Side-chain swaps in a minibinder against a sigma-70 family RNA polymerase sigma factor

A leucine on one of the target's helices lay in the middle of the binding site, ringed by nonpolar side chains of an 83-residue minibinder. The target was a sigma-70 family RNA polymerase sigma factor from a Deltaproteobacteria bacterium. All structures and outcomes here were computed, so they are plausible predictions that no measurement has confirmed.

Target sequence: MRRERIVLDKTLRSLRKGRRDPAFREALEELHATCYRYLLQQLLPRLDQEAQVVVGEFFLDFLRRKRYLEIPREEEAARRWFFKEVAHFVLDRLRICAS

Starting binder: SIAEEALDRIKEIIDENPDDPDKIVEKLKDLIDEIEEEEFDDEEFQEILALIVKHLLEVAGKKGMRFIRRVLRRRARRLLRRA

Backbone model:
């Protein structure tokens, strides 16, 4: 728990610095793994194929819109921003399906 | 409890807008903003987000699942073409 938070904080800090940061690619892979775990364990439990689709689409949008530049500087705010953005993305997908 | 209040609010938002998914999602996002301002720890915040998503997923039902599965089939077809 505490170690996972420390890793996430370093990950978000590296991503906020942008593509020029030498740790950017590794941080992106780590955040992808974190996002997939969150989706599978909490947001979309037992929906492995669906979680794989959602994580893929989330990170395509994340890179395309350069969302990593929007990560707050303060660590707690950055973590809350990330989980909120994942939840928003899922809600937006479900909205499309319900209409 | 705060979790019970959030659940009641989620159900209310869905029940008040039975045929308006755009409004449901808008109000659920507003609820997330309200919850973000509360003194929840990270784990509590993540669990409340999951509760919100869970209830919308239940309302979306089979339509939500068909959309996700359809996207998966589209990705599989792309990979086969590249092979």

Trial 1 was L57->V, and the predicted verdict was strongly destabilizing for binding. In binder helix 3, L57 had rested against target L94, and with valine the binder could not be placed reliably. The shorter, beta-branched side chain probably fell short of this nonpolar patch or suited the helix less well.

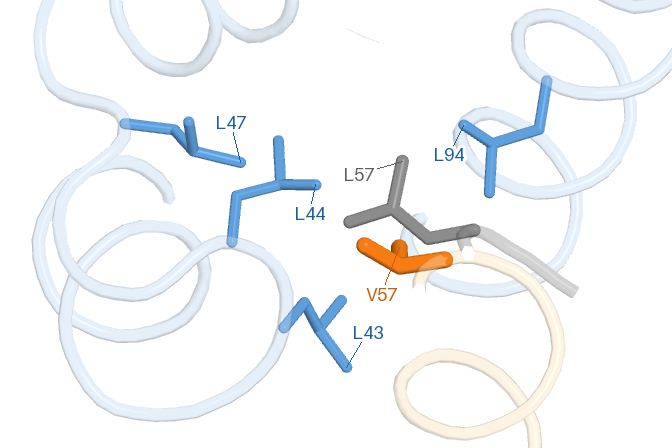
L57->V near target L43, L44, L47 and L94, with the old side chain gray, the new one orange and target residues blue. In every panel, a dashed line is a polar contact in that particular model; only those that persist from model to model count as bonds in the text.

With K63->R + F67->K in trial 2, the binder was predicted to bind more tightly, and it became the running best. Binder K63 had grazed target C97, while R63 held no lasting contact. In helix 4, F67 had lain against target R93 and C97, whereas K67 only brushed I96 and C97. Elsewhere, binder D42 gained a salt bridge to target R5 and binder F45 reached target F83, though binder V53 left target L91. Neither swap could be credited alone.

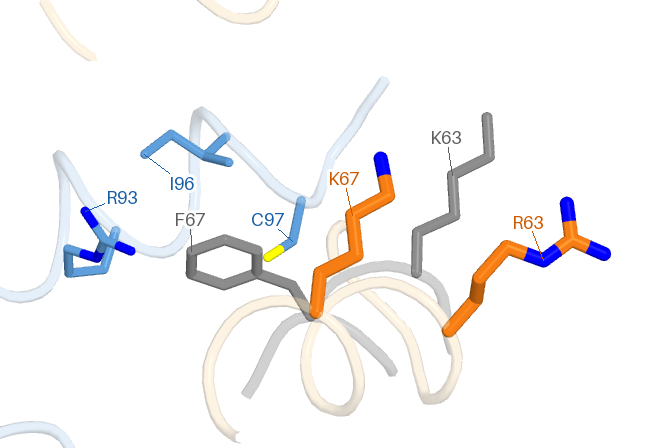
K63->R + F67->K, with target R93, I96 and C97.

In trial 3, the modelled outcome of F45->E for engagement of the target was a large loss. The helix 3 ring had leaned on target R80 and F83, and no convincing complex emerged without it. Even beside an arginine, a negative charge apparently could not replace broad nonpolar packing.

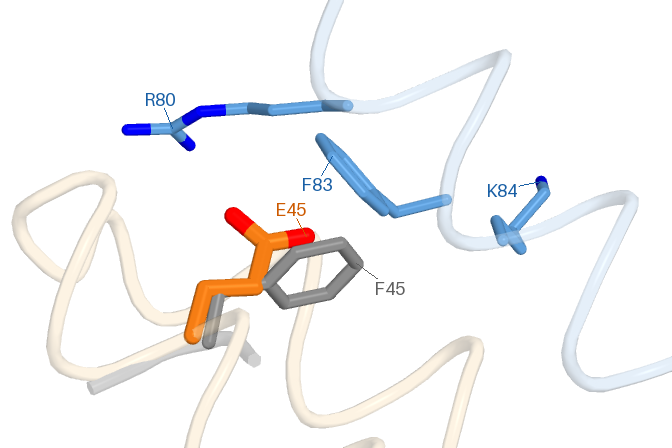
F45->E beside target R80, F83 and K84.

Trial 4, R75->Y, was computed to be strongly destabilizing for binding. In the binder's tail, tyrosine still touched target E57 but could not keep arginine's salt bridge to it. The recently gained contacts with target R5 and F83 also disappeared. The bulky ring may have shifted the binder, so charge need not have been the whole cause.

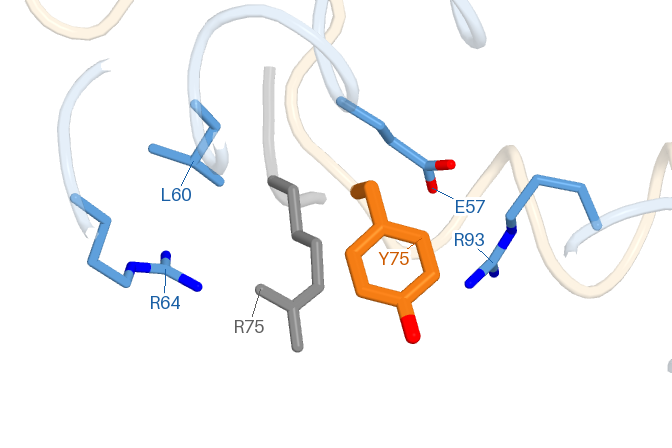
R75->Y among target E57, L60, R64 and R93.

With F40->I in trial 5, the modelled binder held the target more tightly, and the swap was carried forward. Both versions of this loop residue made a backbone hydrogen bond to target R80. Binder D42 and V71 gained packing on target F83 and C97, respectively, while binder L28 left target L91. The smaller side chain may have let the binder settle differently.

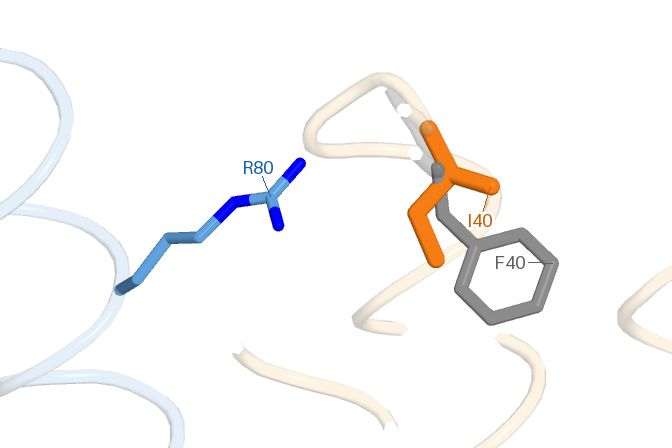
F40->I next to target R80.

The predicted outcome of Q46->F + R75->N in trial 6 was a large loss of engagement. In helix 3, Q46 had touched target Y38 and F83 and hydrogen-bonded to Q42. Phenylalanine, which lacks the polar amide, kept only F83. Binder N75 traded the salt bridge with target E57 for a hydrogen bond and lost contact with target R93. This trial alone could not divide the blame.

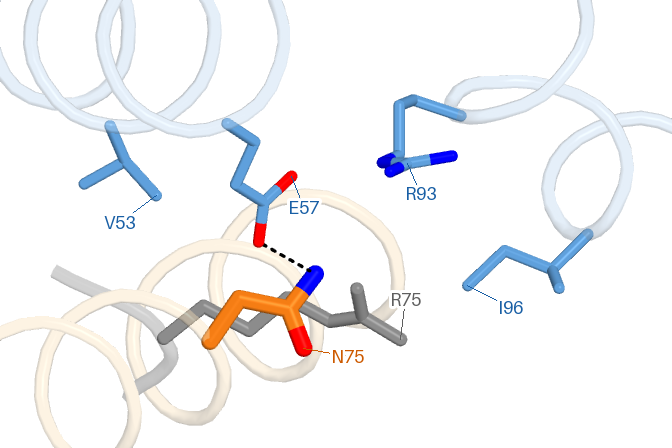
R75->N with target V53, E57, R93 and I96.

Trial 7 was I52->F + R69->S, and the computed verdict was strongly destabilizing for binding. In helix 3, I52 had fitted against target L91, which the larger phenylalanine hardly reached. In helix 4, serine replaced arginine's packing on target E50 with a hydrogen bond. Some packing on target F83 and C97 also went. A poorly fitting ring was one possible cause, but neither swap was isolated.

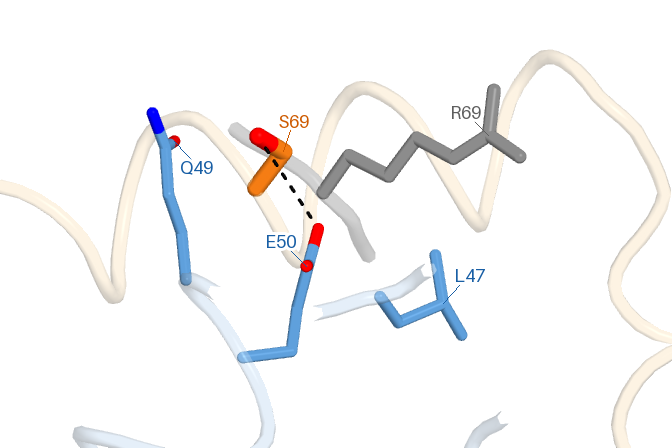
R69->S near target L47, Q49 and E50.

With E58->R in trial 8, the binder was predicted to bind about as tightly, and the swap was not kept. Neither side chain at this helix 3 position engaged the target steadily, which probably made the charge reversal tolerable.

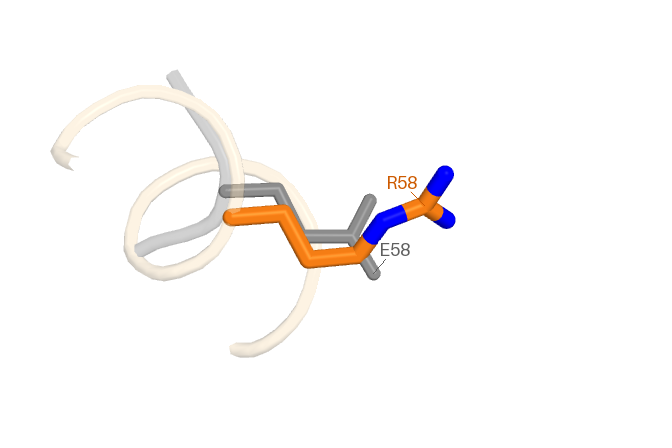
E58->R, with no target residue near enough to draw.

In trial 9, the modelled outcome of G61->M was a large improvement in engagement, giving a new running best. Neither residue had a steady target contact. Elsewhere, binder L28 returned to target L91, binder D33 formed a salt bridge with target K84, and binder Q46 made a backbone hydrogen bond to target Y38, while some packing on target H88 and F83 was lost. Replacing flexible glycine may have steadied helix 3, though the contacts did not establish this.

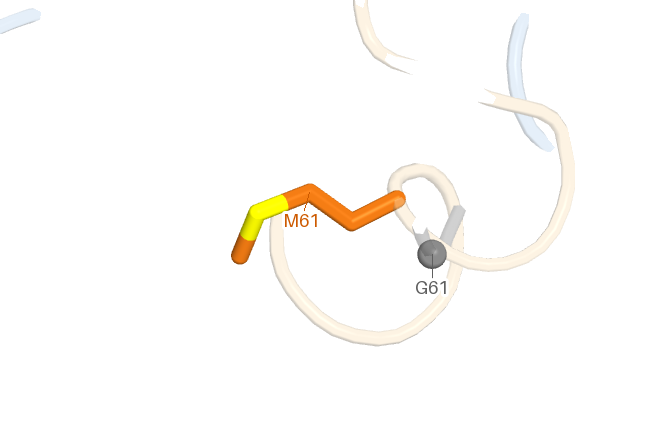
G61->M, with no target residue within drawing range.

Trial 10, L49->K + A76->P, was predicted to destabilize binding severely. In helix 3, L49 had covered target F83 and A87, and in the tail A76 had made a backbone hydrogen bond to target E57. The variant had no dependable bound position. Burying a charge could have been responsible, as could proline's rigid backbone and missing amide hydrogen.

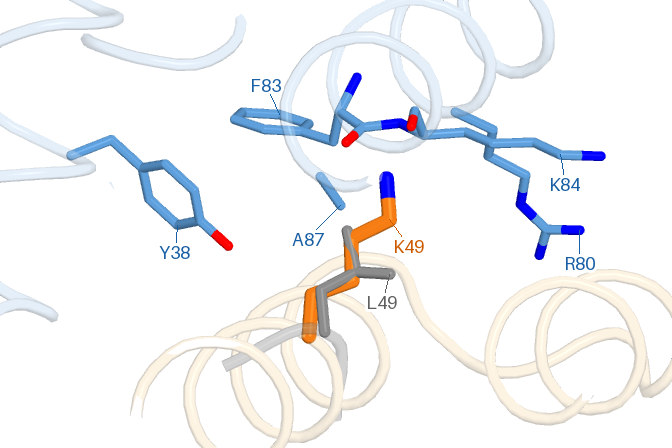
L49->K among target Y38, R80, F83, K84 and A87.

With I32->K + R73->Y in trial 11, the binder was expected to bind far less tightly. In helix 2, I32 had rested on target K84. In helix 4, R73 had formed a hydrogen bond with target Q49 and a salt bridge with E50. No trustworthy complex remained, perhaps because lysine now faced lysine, because tyrosine removed a charge pair, or both.

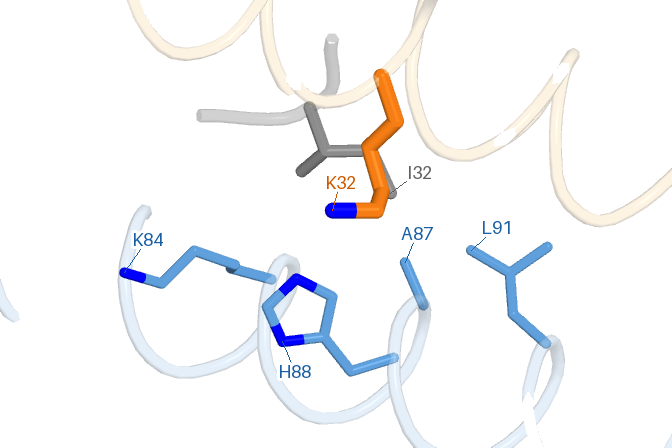
I32->K near target K84, A87, H88 and L91.

The computed outcome of K29->N + R74->Q in trial 12 was a loss of engagement. In helix 2, N29 stayed against target H88 and hydrogen-bonded to H88 and D92, but gave up lysine's salt bridge to D92. Binder Q74 preserved the backbone hydrogen bond to target R93. The bridge from binder D33 to target K84 also vanished, so weaker charge pairing was a plausible cause, although the swaps were not separated.

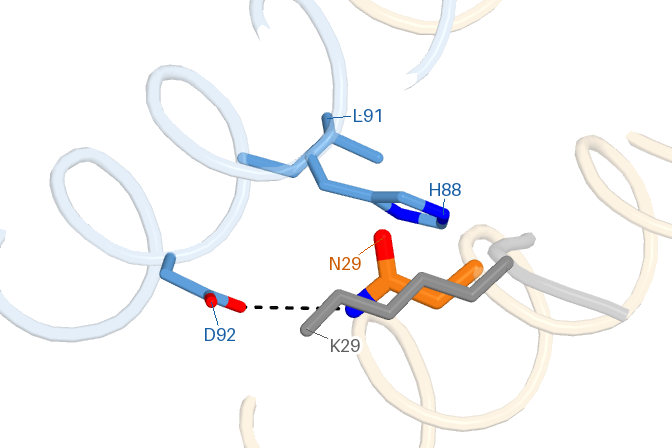
K29->N beside target H88, L91 and D92.

Trial 13 was L56->I, and the modelled verdict was strongly destabilizing for binding. This helix 3 leucine had spanned target L91 and L94, but isoleucine reached only L91. Binder E36 and E38 also lost their backbone hydrogen bonds to target R80. Since the two side chains are isomers, shape evidently mattered as well as nonpolar character.

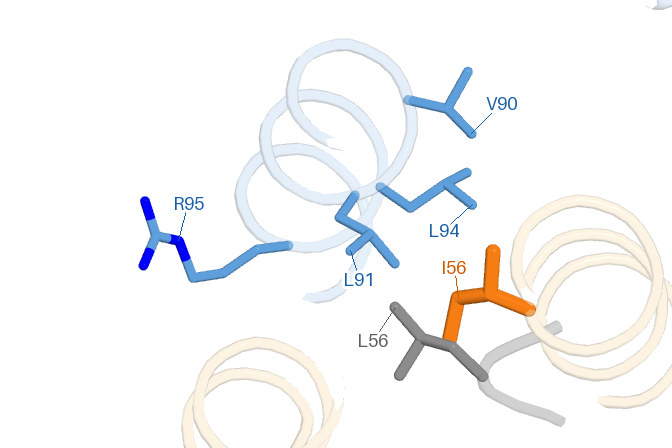
L56->I with target V90, L91, L94 and R95.

With E47->T in trial 14, predicted binding was about as tight, and the running best stood. Both side chains only skimmed target Q42 from helix 3, so there was probably little to lose.

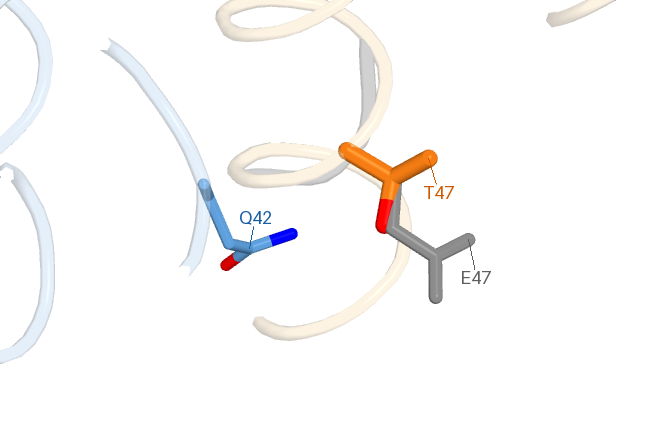
E47->T next to target Q42.

In trial 15, the computed outcome of K67->R was essentially no change in engagement, and lysine stayed. By then K67 hydrogen-bonded to the backbone of target I96, C97 and S99. Arginine, also a long, positive donor, kept those bonds but lost the packing on C97.

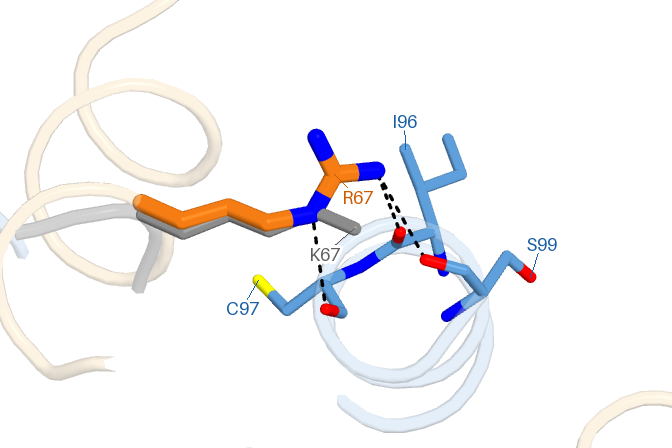
K67->R near target I96, C97 and S99.

Trial 16, R75->N, was predicted to be about neutral for binding and was not adopted. In this running best, R75 lay against target E57 without a salt bridge, and asparagine just brushed it. This pointed to Q46->F as the likelier problem in trial 6, though the binder had since acquired M61.

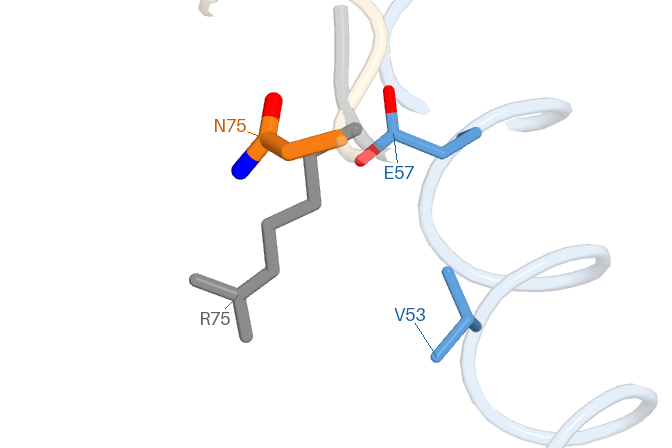
R75->N beside target V53 and E57.

The overall best design carried F40->I + G61->M + K63->R + F67->K. It was predicted to bind far better than the starting binder, with a confidently modelled interface.

Final binder: SIAEEALDRIKEIIDENPDDPDKIVEKLKDLIDEIEEEEIDDEEFQEILALIVKHLLEVAMKRGMRKIRRVLRRRARRLLRRA

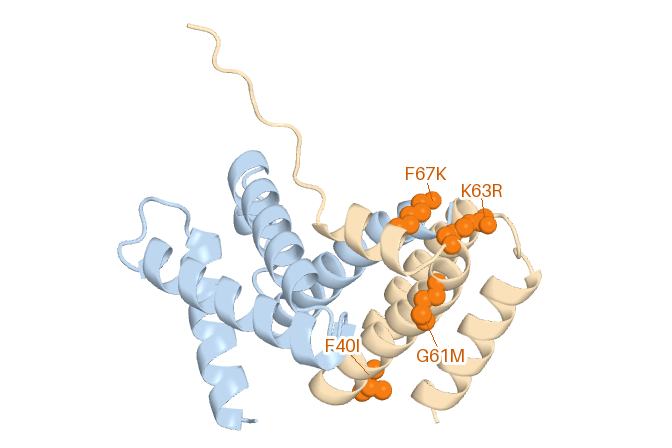
The final complex, with the target pale blue, the binder pale orange and the side chains changed from the start as orange spheres.

The predictions favored a nonpolar face on binder helix 3, with an aromatic ring at 45 and aliphatic side chains at 49, 52, 53, 56 and 57, laid along target R80, F83, A87, L91 and L94. Leucine was preferred at 56 and 57, while the evidence at 49 and 52 came from paired swaps and that at 53 from contacts alone. Paired swaps also gave tentative support to binder Q46, a nonpolar residue at 32, and positive side chains at 29 and 73 opposite target D92 and E50. Either lysine or arginine at binder position 67 suited the backbone at the target's C-terminal end. Isoleucine at 40 and methionine at 61 helped, apparently indirectly. The changes to avoid, by these predictions, were beta-branched replacements for the leucines facing target L94, charges within the nonpolar face, tyrosine at 75, and possibly bulky rings at 46 and 52.